Biochemist: The target is a bacterial cold shock domain-containing protein: MSDRLNGIVKWFSNAKGYGFIQPDEGDDVFVHHADIEMDGYRTLTEGEAVTFELVDNGTKGPRAQAVRRA

The starting nanobody, numbered sequentially, is: QVQLVESGGGLVQAGGSLRLSCAASERTLSFGAMGWFRQAPGKEREFVAAIYVGYGVTDYADSVKGRFTISRDNNKNTISLQMNSLKPEDTAVYYCAATRTTPRSFEAADFDHWGQGTQVTVSS

In silico complex, binder last:
């Protein structure tokens, strides 16, 4: 079961194609540009509020999927 | 009380290879990122390579891309740096470093824990 969580974009690099989200609670969450849901170029801005599905399968750090601007 | 201990340095001829290792005194997964910096005499410490240890994502300085590979072994609490096609300009003291954060870029100021360094000397 996926949790839908709130967070703030910690940073996102267009050049690298990834970044990190700081959720309201817990460790930073990795986000790849491919998991950002928006029209056009998939990117995020530092400080931006987002919602996302948390995926944490225990072998890697938490990852974000279905990331949307709040 | 975090301790980082580098090993694997030494003297090698140009074109040769070395593998550096860094052992951490606690689980590497307790850090956001770990990496390698180097300092040649009379120069500032410069970034070489880093890995977001829990996520397996790596980054490299332009001067070493394609020649150096950073890796992790979370079971042994180590990171390693495979250095191939070594050049005299790679001569430096190599430092292992760690931070509990996930920094955007890898500046020395972003790292809180440092090893003692291991000398790498590349002769022509």
């Amino acid at each position: 079961m996926s949790d839908r969580l709130n967070g703030i974009v910690k940073w996102f690099s267009n050049a690298k194609g990834y970044g990190f989200i700081q959720p309201d609670e817990g460790d930073d969450v990795f986000v790849h540009h491919a998991d950002i849901e928006m029209d056009g170029y998939r990117t995020l801005t530092e400080g931006e509020a987002v919602t996302f599905e948390l995926v944490d399968n225990g072998t890697k750090g938490p990852r974000a999927q279905a990331v949307r601007r709040a | 009380q975090v301790q980082l201990v580098e090993s694997g340095g030494g003297l090698v001829q140009a074109g040769g290879s070395l593998r550096l290792s860094c052992a951490a005194s606690e689980r590497t997964l307790s850090f956001g990122a770990m990496g390698w910096f180097r300092q040649a005499p009379g120069k500032e410490r410069e970034f070489v390579a880093a890995i977001y240890v829990g996520y397996g994502v790596t980054d490299y300085a332009d001067s070493v891309k394609g020649r150096f590979t950073i890796s992790r072994d979370n079971n042994k609490n180590t990171i390693s740096l495979q250095m191939n096609s070594l050049k005299p300009e790679d001569t430096a003291v190599y430092y292992c470093a760690a931070t509990r954060t996930t920094p955007r870029s890898f500046e020395a100021a972003d790292f809180d824990h440092w090893g003692q360094g291991t000398q790498v000397t590349v002769s022509s």

Structural biologist: All structures and binding changes here are computed, not measured.

Biochemist: The first step mutates the nanobody with G54Y and R104I. In CDR2, G54 hydrogen-bonds backbone to backbone with target G61. In CDR3, R104 lies against target W11 and hydrogen-bonds with F12 and K16. Is the prediction beneficial, detrimental or neutral?

Structural biologist: Strongly detrimental. Y54 rests on target P62 and I104 on W11, but those hydrogen bonds vanish, which probably explains the loss.

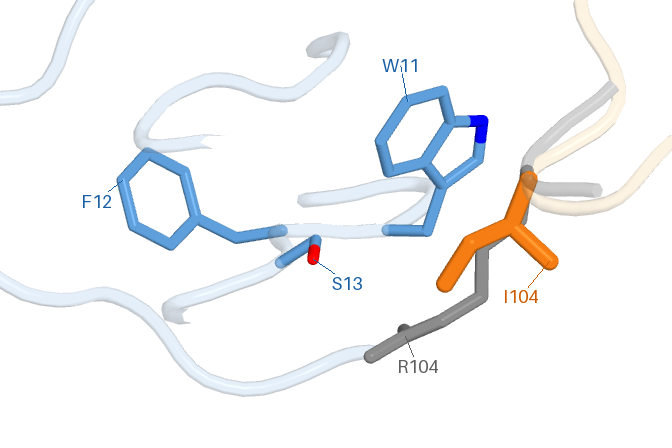
R104I beside target W11, F12 and S13, with the old side chain gray, the new orange and the target blue. The close-ups each come from a single predicted structure, whose polar contacts are dashed; the text goes by what most predictions agree on, which may be fewer bonds.

Biochemist: Y52K replaces a CDR2 ring that nestles against target W11, Y18 and F20. Is predicted binding up, down or flat?

Structural biologist: Far down, with no reliable placement of the nanobody. A flexible, charged lysine probably cannot replace a ring among those aromatics.

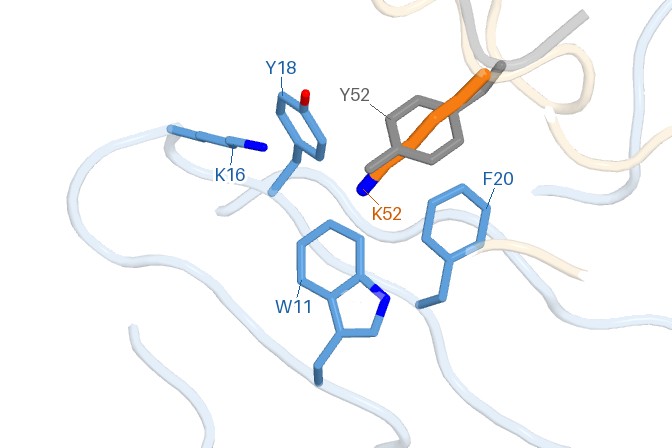
Y52K laid onto the earlier design's pose, with target W11, K16, Y18 and F20.

Biochemist: Y52H with G54H changes that ring and the glycine bonded to target G61. How does modelled binding shift, if at all?

Structural biologist: Sharply downward, and the pose is again uncertain. Histidine may be too small and polar at 52, though either mutation could be responsible.

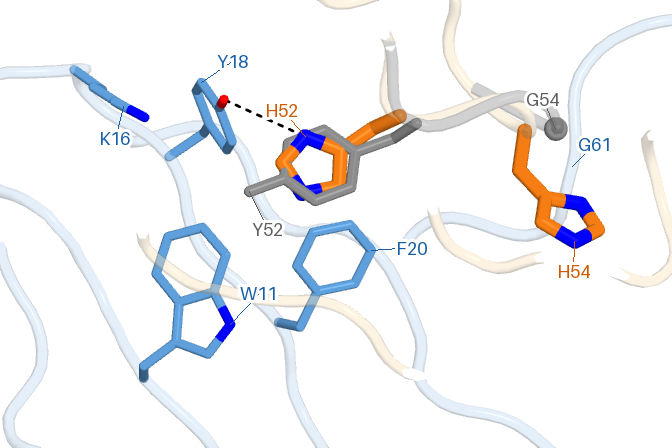
Y52H and G54H with target W11, K16, Y18, F20 and G61.

Biochemist: Next come Y55E and D59S in CDR2. Y55 touches target F20, F30, G61 and P62 and hydrogen-bonds to D28's backbone; D59 forms a salt bridge with target K16. Is predicted affinity enhanced?

Structural biologist: No, diminished. E55 keeps F30 and pairs with target R63, while S59 only grazes K16. The new salt bridge apparently cannot repay the lost packing and charge pair.

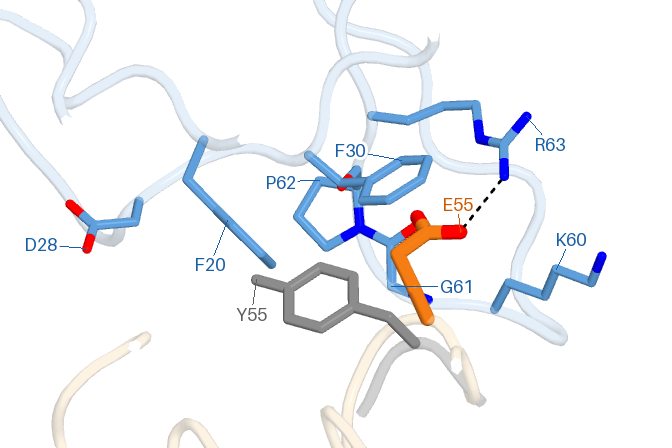
Y55E with target F20, D28, F30 and K60 through R63.

Biochemist: How would you label the prediction for G54R alone, at the glycine bonded to target G61?

Structural biologist: Beneficial, so it becomes the current lead. R54 keeps the backbone bond and reaches target D27, where packing and a salt bridge likely supply the gain.

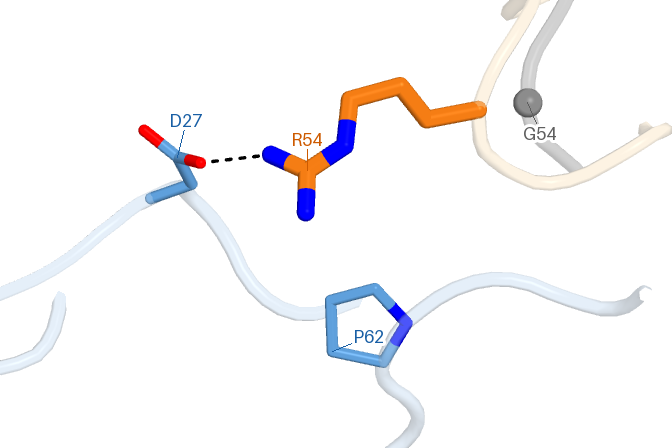
G54R with target D27 and P62.

Biochemist: Y52I, R54K and Y55F change both tyrosines on the target's aromatic face and the arginine paired with D27. Up, down or flat in the prediction?

Structural biologist: Far down, without a trustworthy pose. Losing the ring at 52 is a plausible cause, given Y52K, but the three effects cannot be separated.

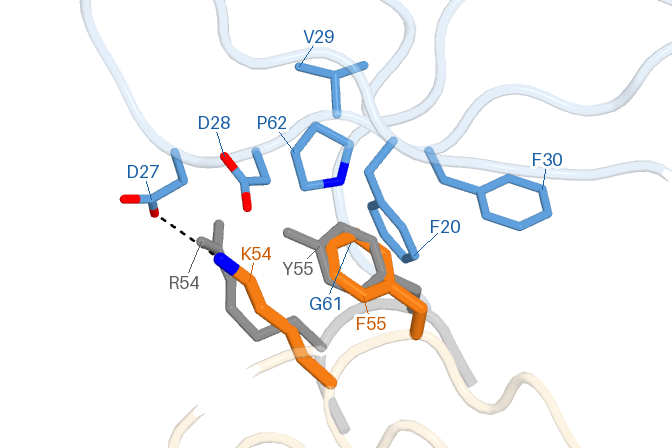
Y55F and R54K with target F20, D27 through F30, G61 and P62.

Biochemist: Now R54T, T102E and R104I. R54 holds target D27, and R104 holds W11, F12 and K16. T102, in CDR3, touches target F20 and hydrogen-bonds with K10, D28 and W11. Does computed binding shift?

Structural biologist: Steeply downward. T54 loses D27, and I104 loses the F12 bond. E102 pairs with target K10 but sits near the like-charged D28, so repulsion may add to the damage.

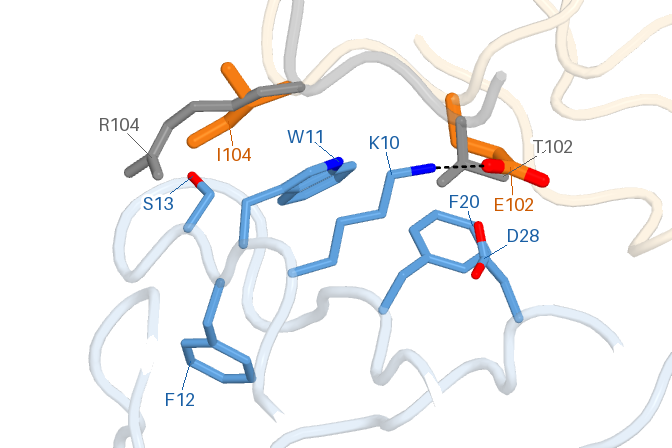
T102E and R104I with target K10 through S13, F20 and D28.

Biochemist: R54F changes the partner of target D27 and G61, and T101Y a CDR3 residue that brushes target K10. Is expected affinity higher than the current lead's?

Structural biologist: No, much lower. F54 only leans on target P62, and Y101 finds no lasting contact. Losing the salt bridge and backbone bond is the likeliest cause.

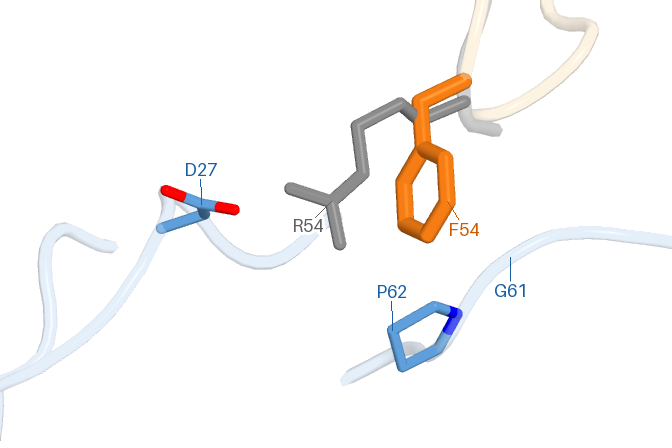
R54F with target D27, G61 and P62.

Biochemist: Y55W and V57I enlarge two CDR2 residues. Y55 covers target F20, D28, F30, G61 and P62, and V57 touches Y18 and F30. Which label fits the prediction?

Structural biologist: Beneficial, and both join the current lead. W55 covers much the same patch, with its hydrogen bond moving from D28's backbone to P62's, and I57 keeps valine's partners. Together they probably fill this hydrophobic surface better.

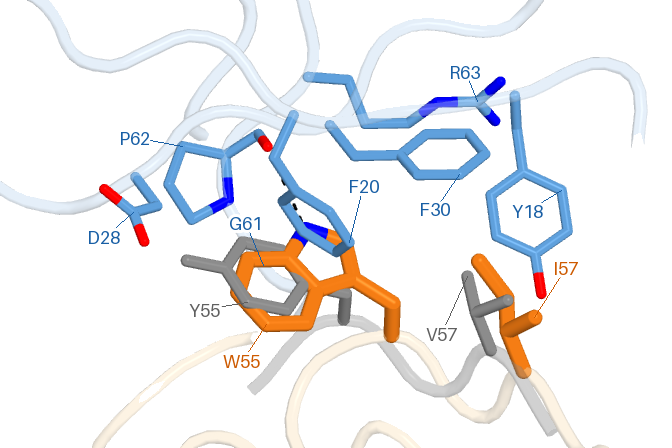
Y55W and V57I with target Y18, F20, D28, F30, G61, P62 and R63.

Biochemist: Then L29S, T102L and R104K. L29, in CDR1, makes no consistent contact. T102 bonds to target K10, D28 and W11, and R104 to F12 and K16. Which way does predicted binding go?

Structural biologist: Up, and all three carry forward. L102 gives up the K10 and D28 bonds, keeps its backbone bond to W11, and nestles against F20 and D28. K104 preserves arginine's contacts and adds target S13, while S29 stays clear. Better packing may explain it, but no mutation can take sole credit.

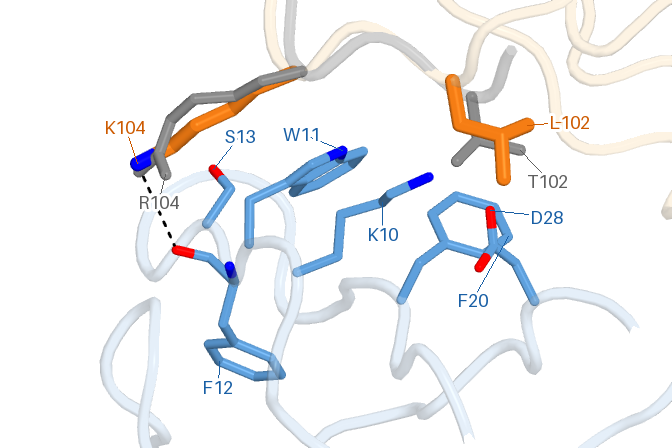
R104K and T102L with target K10 through S13, F20 and D28.

Biochemist: T28I in CDR1, with A108V and A109E in CDR3, changes residues lacking stable target contacts. Any shift in modelled binding?

Structural biologist: Essentially none, so the current lead stays. The replacements also remain off the target, which presumably explains why.

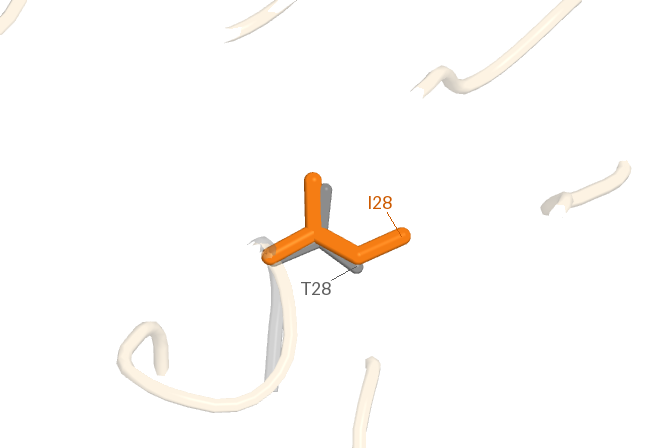
T28I, with no target residue close enough to draw.

Biochemist: W55Y, I57V and L102T restore starting residues where the current lead contacts target Y18, F20, F30 and their neighbors. Is predicted affinity enhanced?

Structural biologist: No, diminished. Y55 regains its bond to target D28, T102 its bonds to K10 and D28, and V57 keeps the same partners. As a group, the larger, more hydrophobic residues seem to be worth more than those bonds.

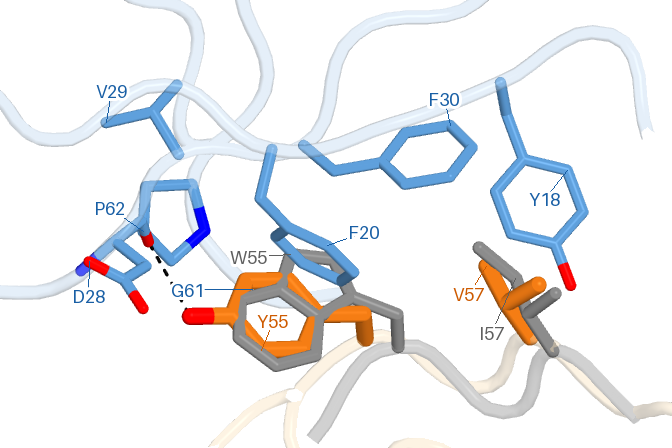
W55Y and I57V with target Y18, F20, D28 through F30, G61 and P62.

Biochemist: With V53W and F106P, V53 in CDR2 has no persistent contact, and F106 in CDR3 skims target K16. Is the prediction beneficial, detrimental or neutral?

Structural biologist: Detrimental. W53 and P106 engage the target just as little, so contacts don't explain it. Altered loop shape is one possibility.

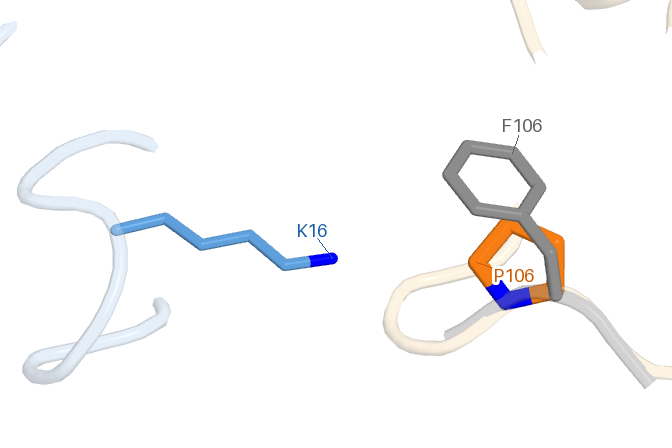
F106P with target K16.

Biochemist: W55Q replaces the ring spanning target F20, F30, G61 and P62. Is computed binding up, down or flat?

Structural biologist: Down. Q55 hydrogen-bonds with target D28 and R63 but retains only F20 from that patch. The nanobody's I57 loses target Y18, though D59 gains a bond to it and R54 packs against D27. Polar contacts seem a poor substitute for the broad ring.

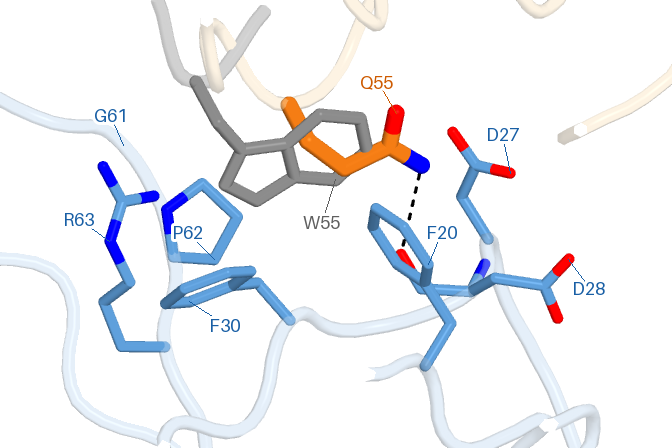
W55Q with target F20, D27, D28, F30, G61, P62 and R63.

Biochemist: T99D, S105D and A108P all fall in CDR3. Of the old residues, only S105 makes even a glancing contact, with target K16. How does expected binding shift?

Structural biologist: It hardly moves, and the current lead stands. None of the replacements holds the target. K104 loses its bond to target F12, so that bond alone may not be essential.

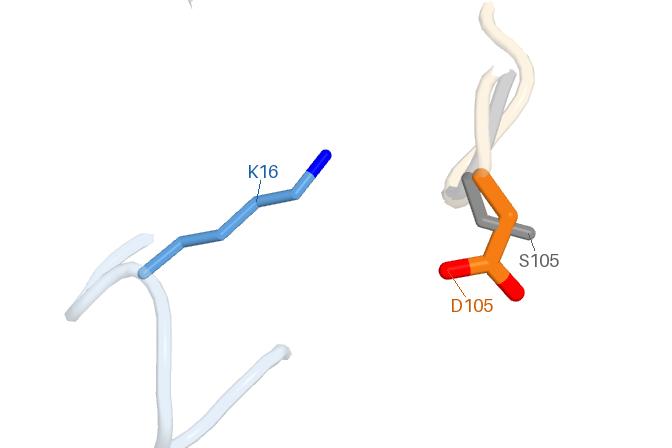
S105D with target K16.

Biochemist: W55V puts a small hydrophobic residue on the patch of target F20, F30, G61 and P62. Does predicted affinity beat the current lead's?

Structural biologist: No, it falls far below. V55 touches F20 and F30 but misses G61 and P62, and neighboring R54 loses both its salt bridge and its backbone bond. A large ring probably helps seat this whole stretch of CDR2.

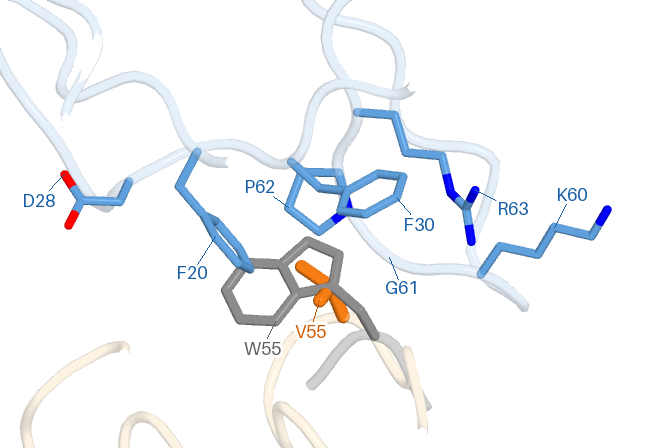
W55V with target F20, D28, F30 and K60 through R63.

Biochemist: L102M swaps the leucine that rests on target F20 and D28 and bonds to W11. What label does the prediction get?

Structural biologist: Detrimental. M102 keeps those contacts, and W55 even gains a hydrogen bond to target G61, so the contacts leave the loss unexplained. Branched leucine may simply fit better than flexible methionine.

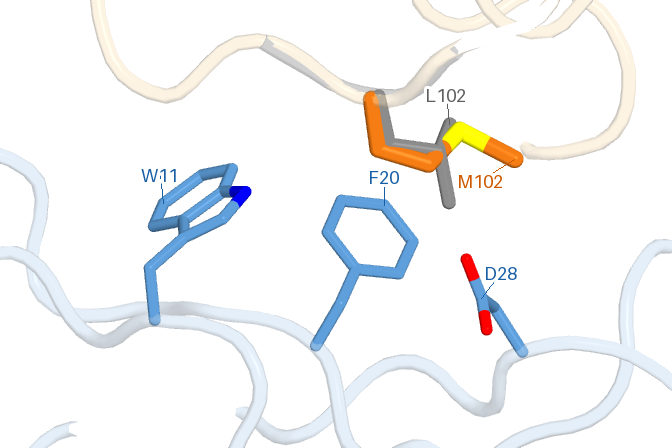
L102M with target W11, F20 and D28.

Biochemist: Which design comes out best overall?

Structural biologist: The current lead, carrying L29S, G54R, Y55W, V57I, T102L and R104K. It has a confidently modelled interface and is predicted to bind far better than the start: QVQLVESGGGLVQAGGSLRLSCAASERTSSFGAMGWFRQAPGKEREFVAAIYVRWGITDYADSVKGRFTISRDNNKNTISLQMNSLKPEDTAVYYCAATRTLPKSFEAADFDHWGQGTQVTVSS

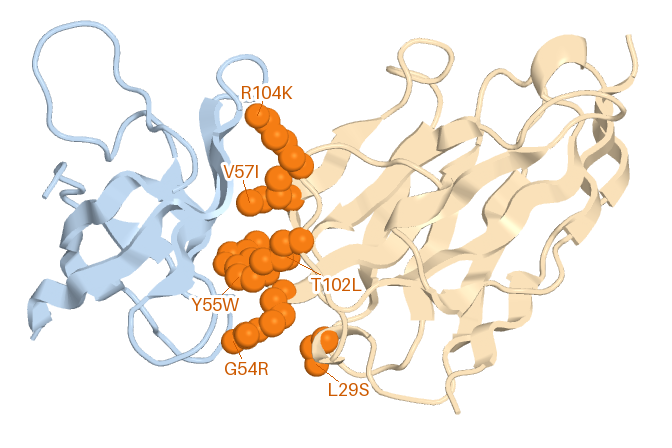
The final complex, with the target pale blue, the nanobody pale orange and mutated side chains as orange spheres.

Biochemist: What does this target want from a binder?

Structural biologist: The predictions favor covering its aromatic strand residues, W11, Y18, F20 and F30, with rings and branched hydrophobic side chains. On the nanobody, that means tyrosine at 52, tryptophan at 55, isoleucine at 57 and leucine at 102. Around them, the predictions favor arginine at 54 for target D27, aspartate at 59 for K16, and lysine at 104 along W11, with backbone hydrogen bonds to G61, W11 and K16 preserved. Support for the choices at 57, 59 and 104 comes only from combined mutations.

They disfavor replacing Y52 or R54, putting small or nonaromatic polar residues at 55, and using methionine at 102. Glutamate at 102 and isoleucine at 104 appear only in combinations predicted to bind poorly. Mutations away from the contact surface offer no clear gain of their own, and some carry a predicted cost.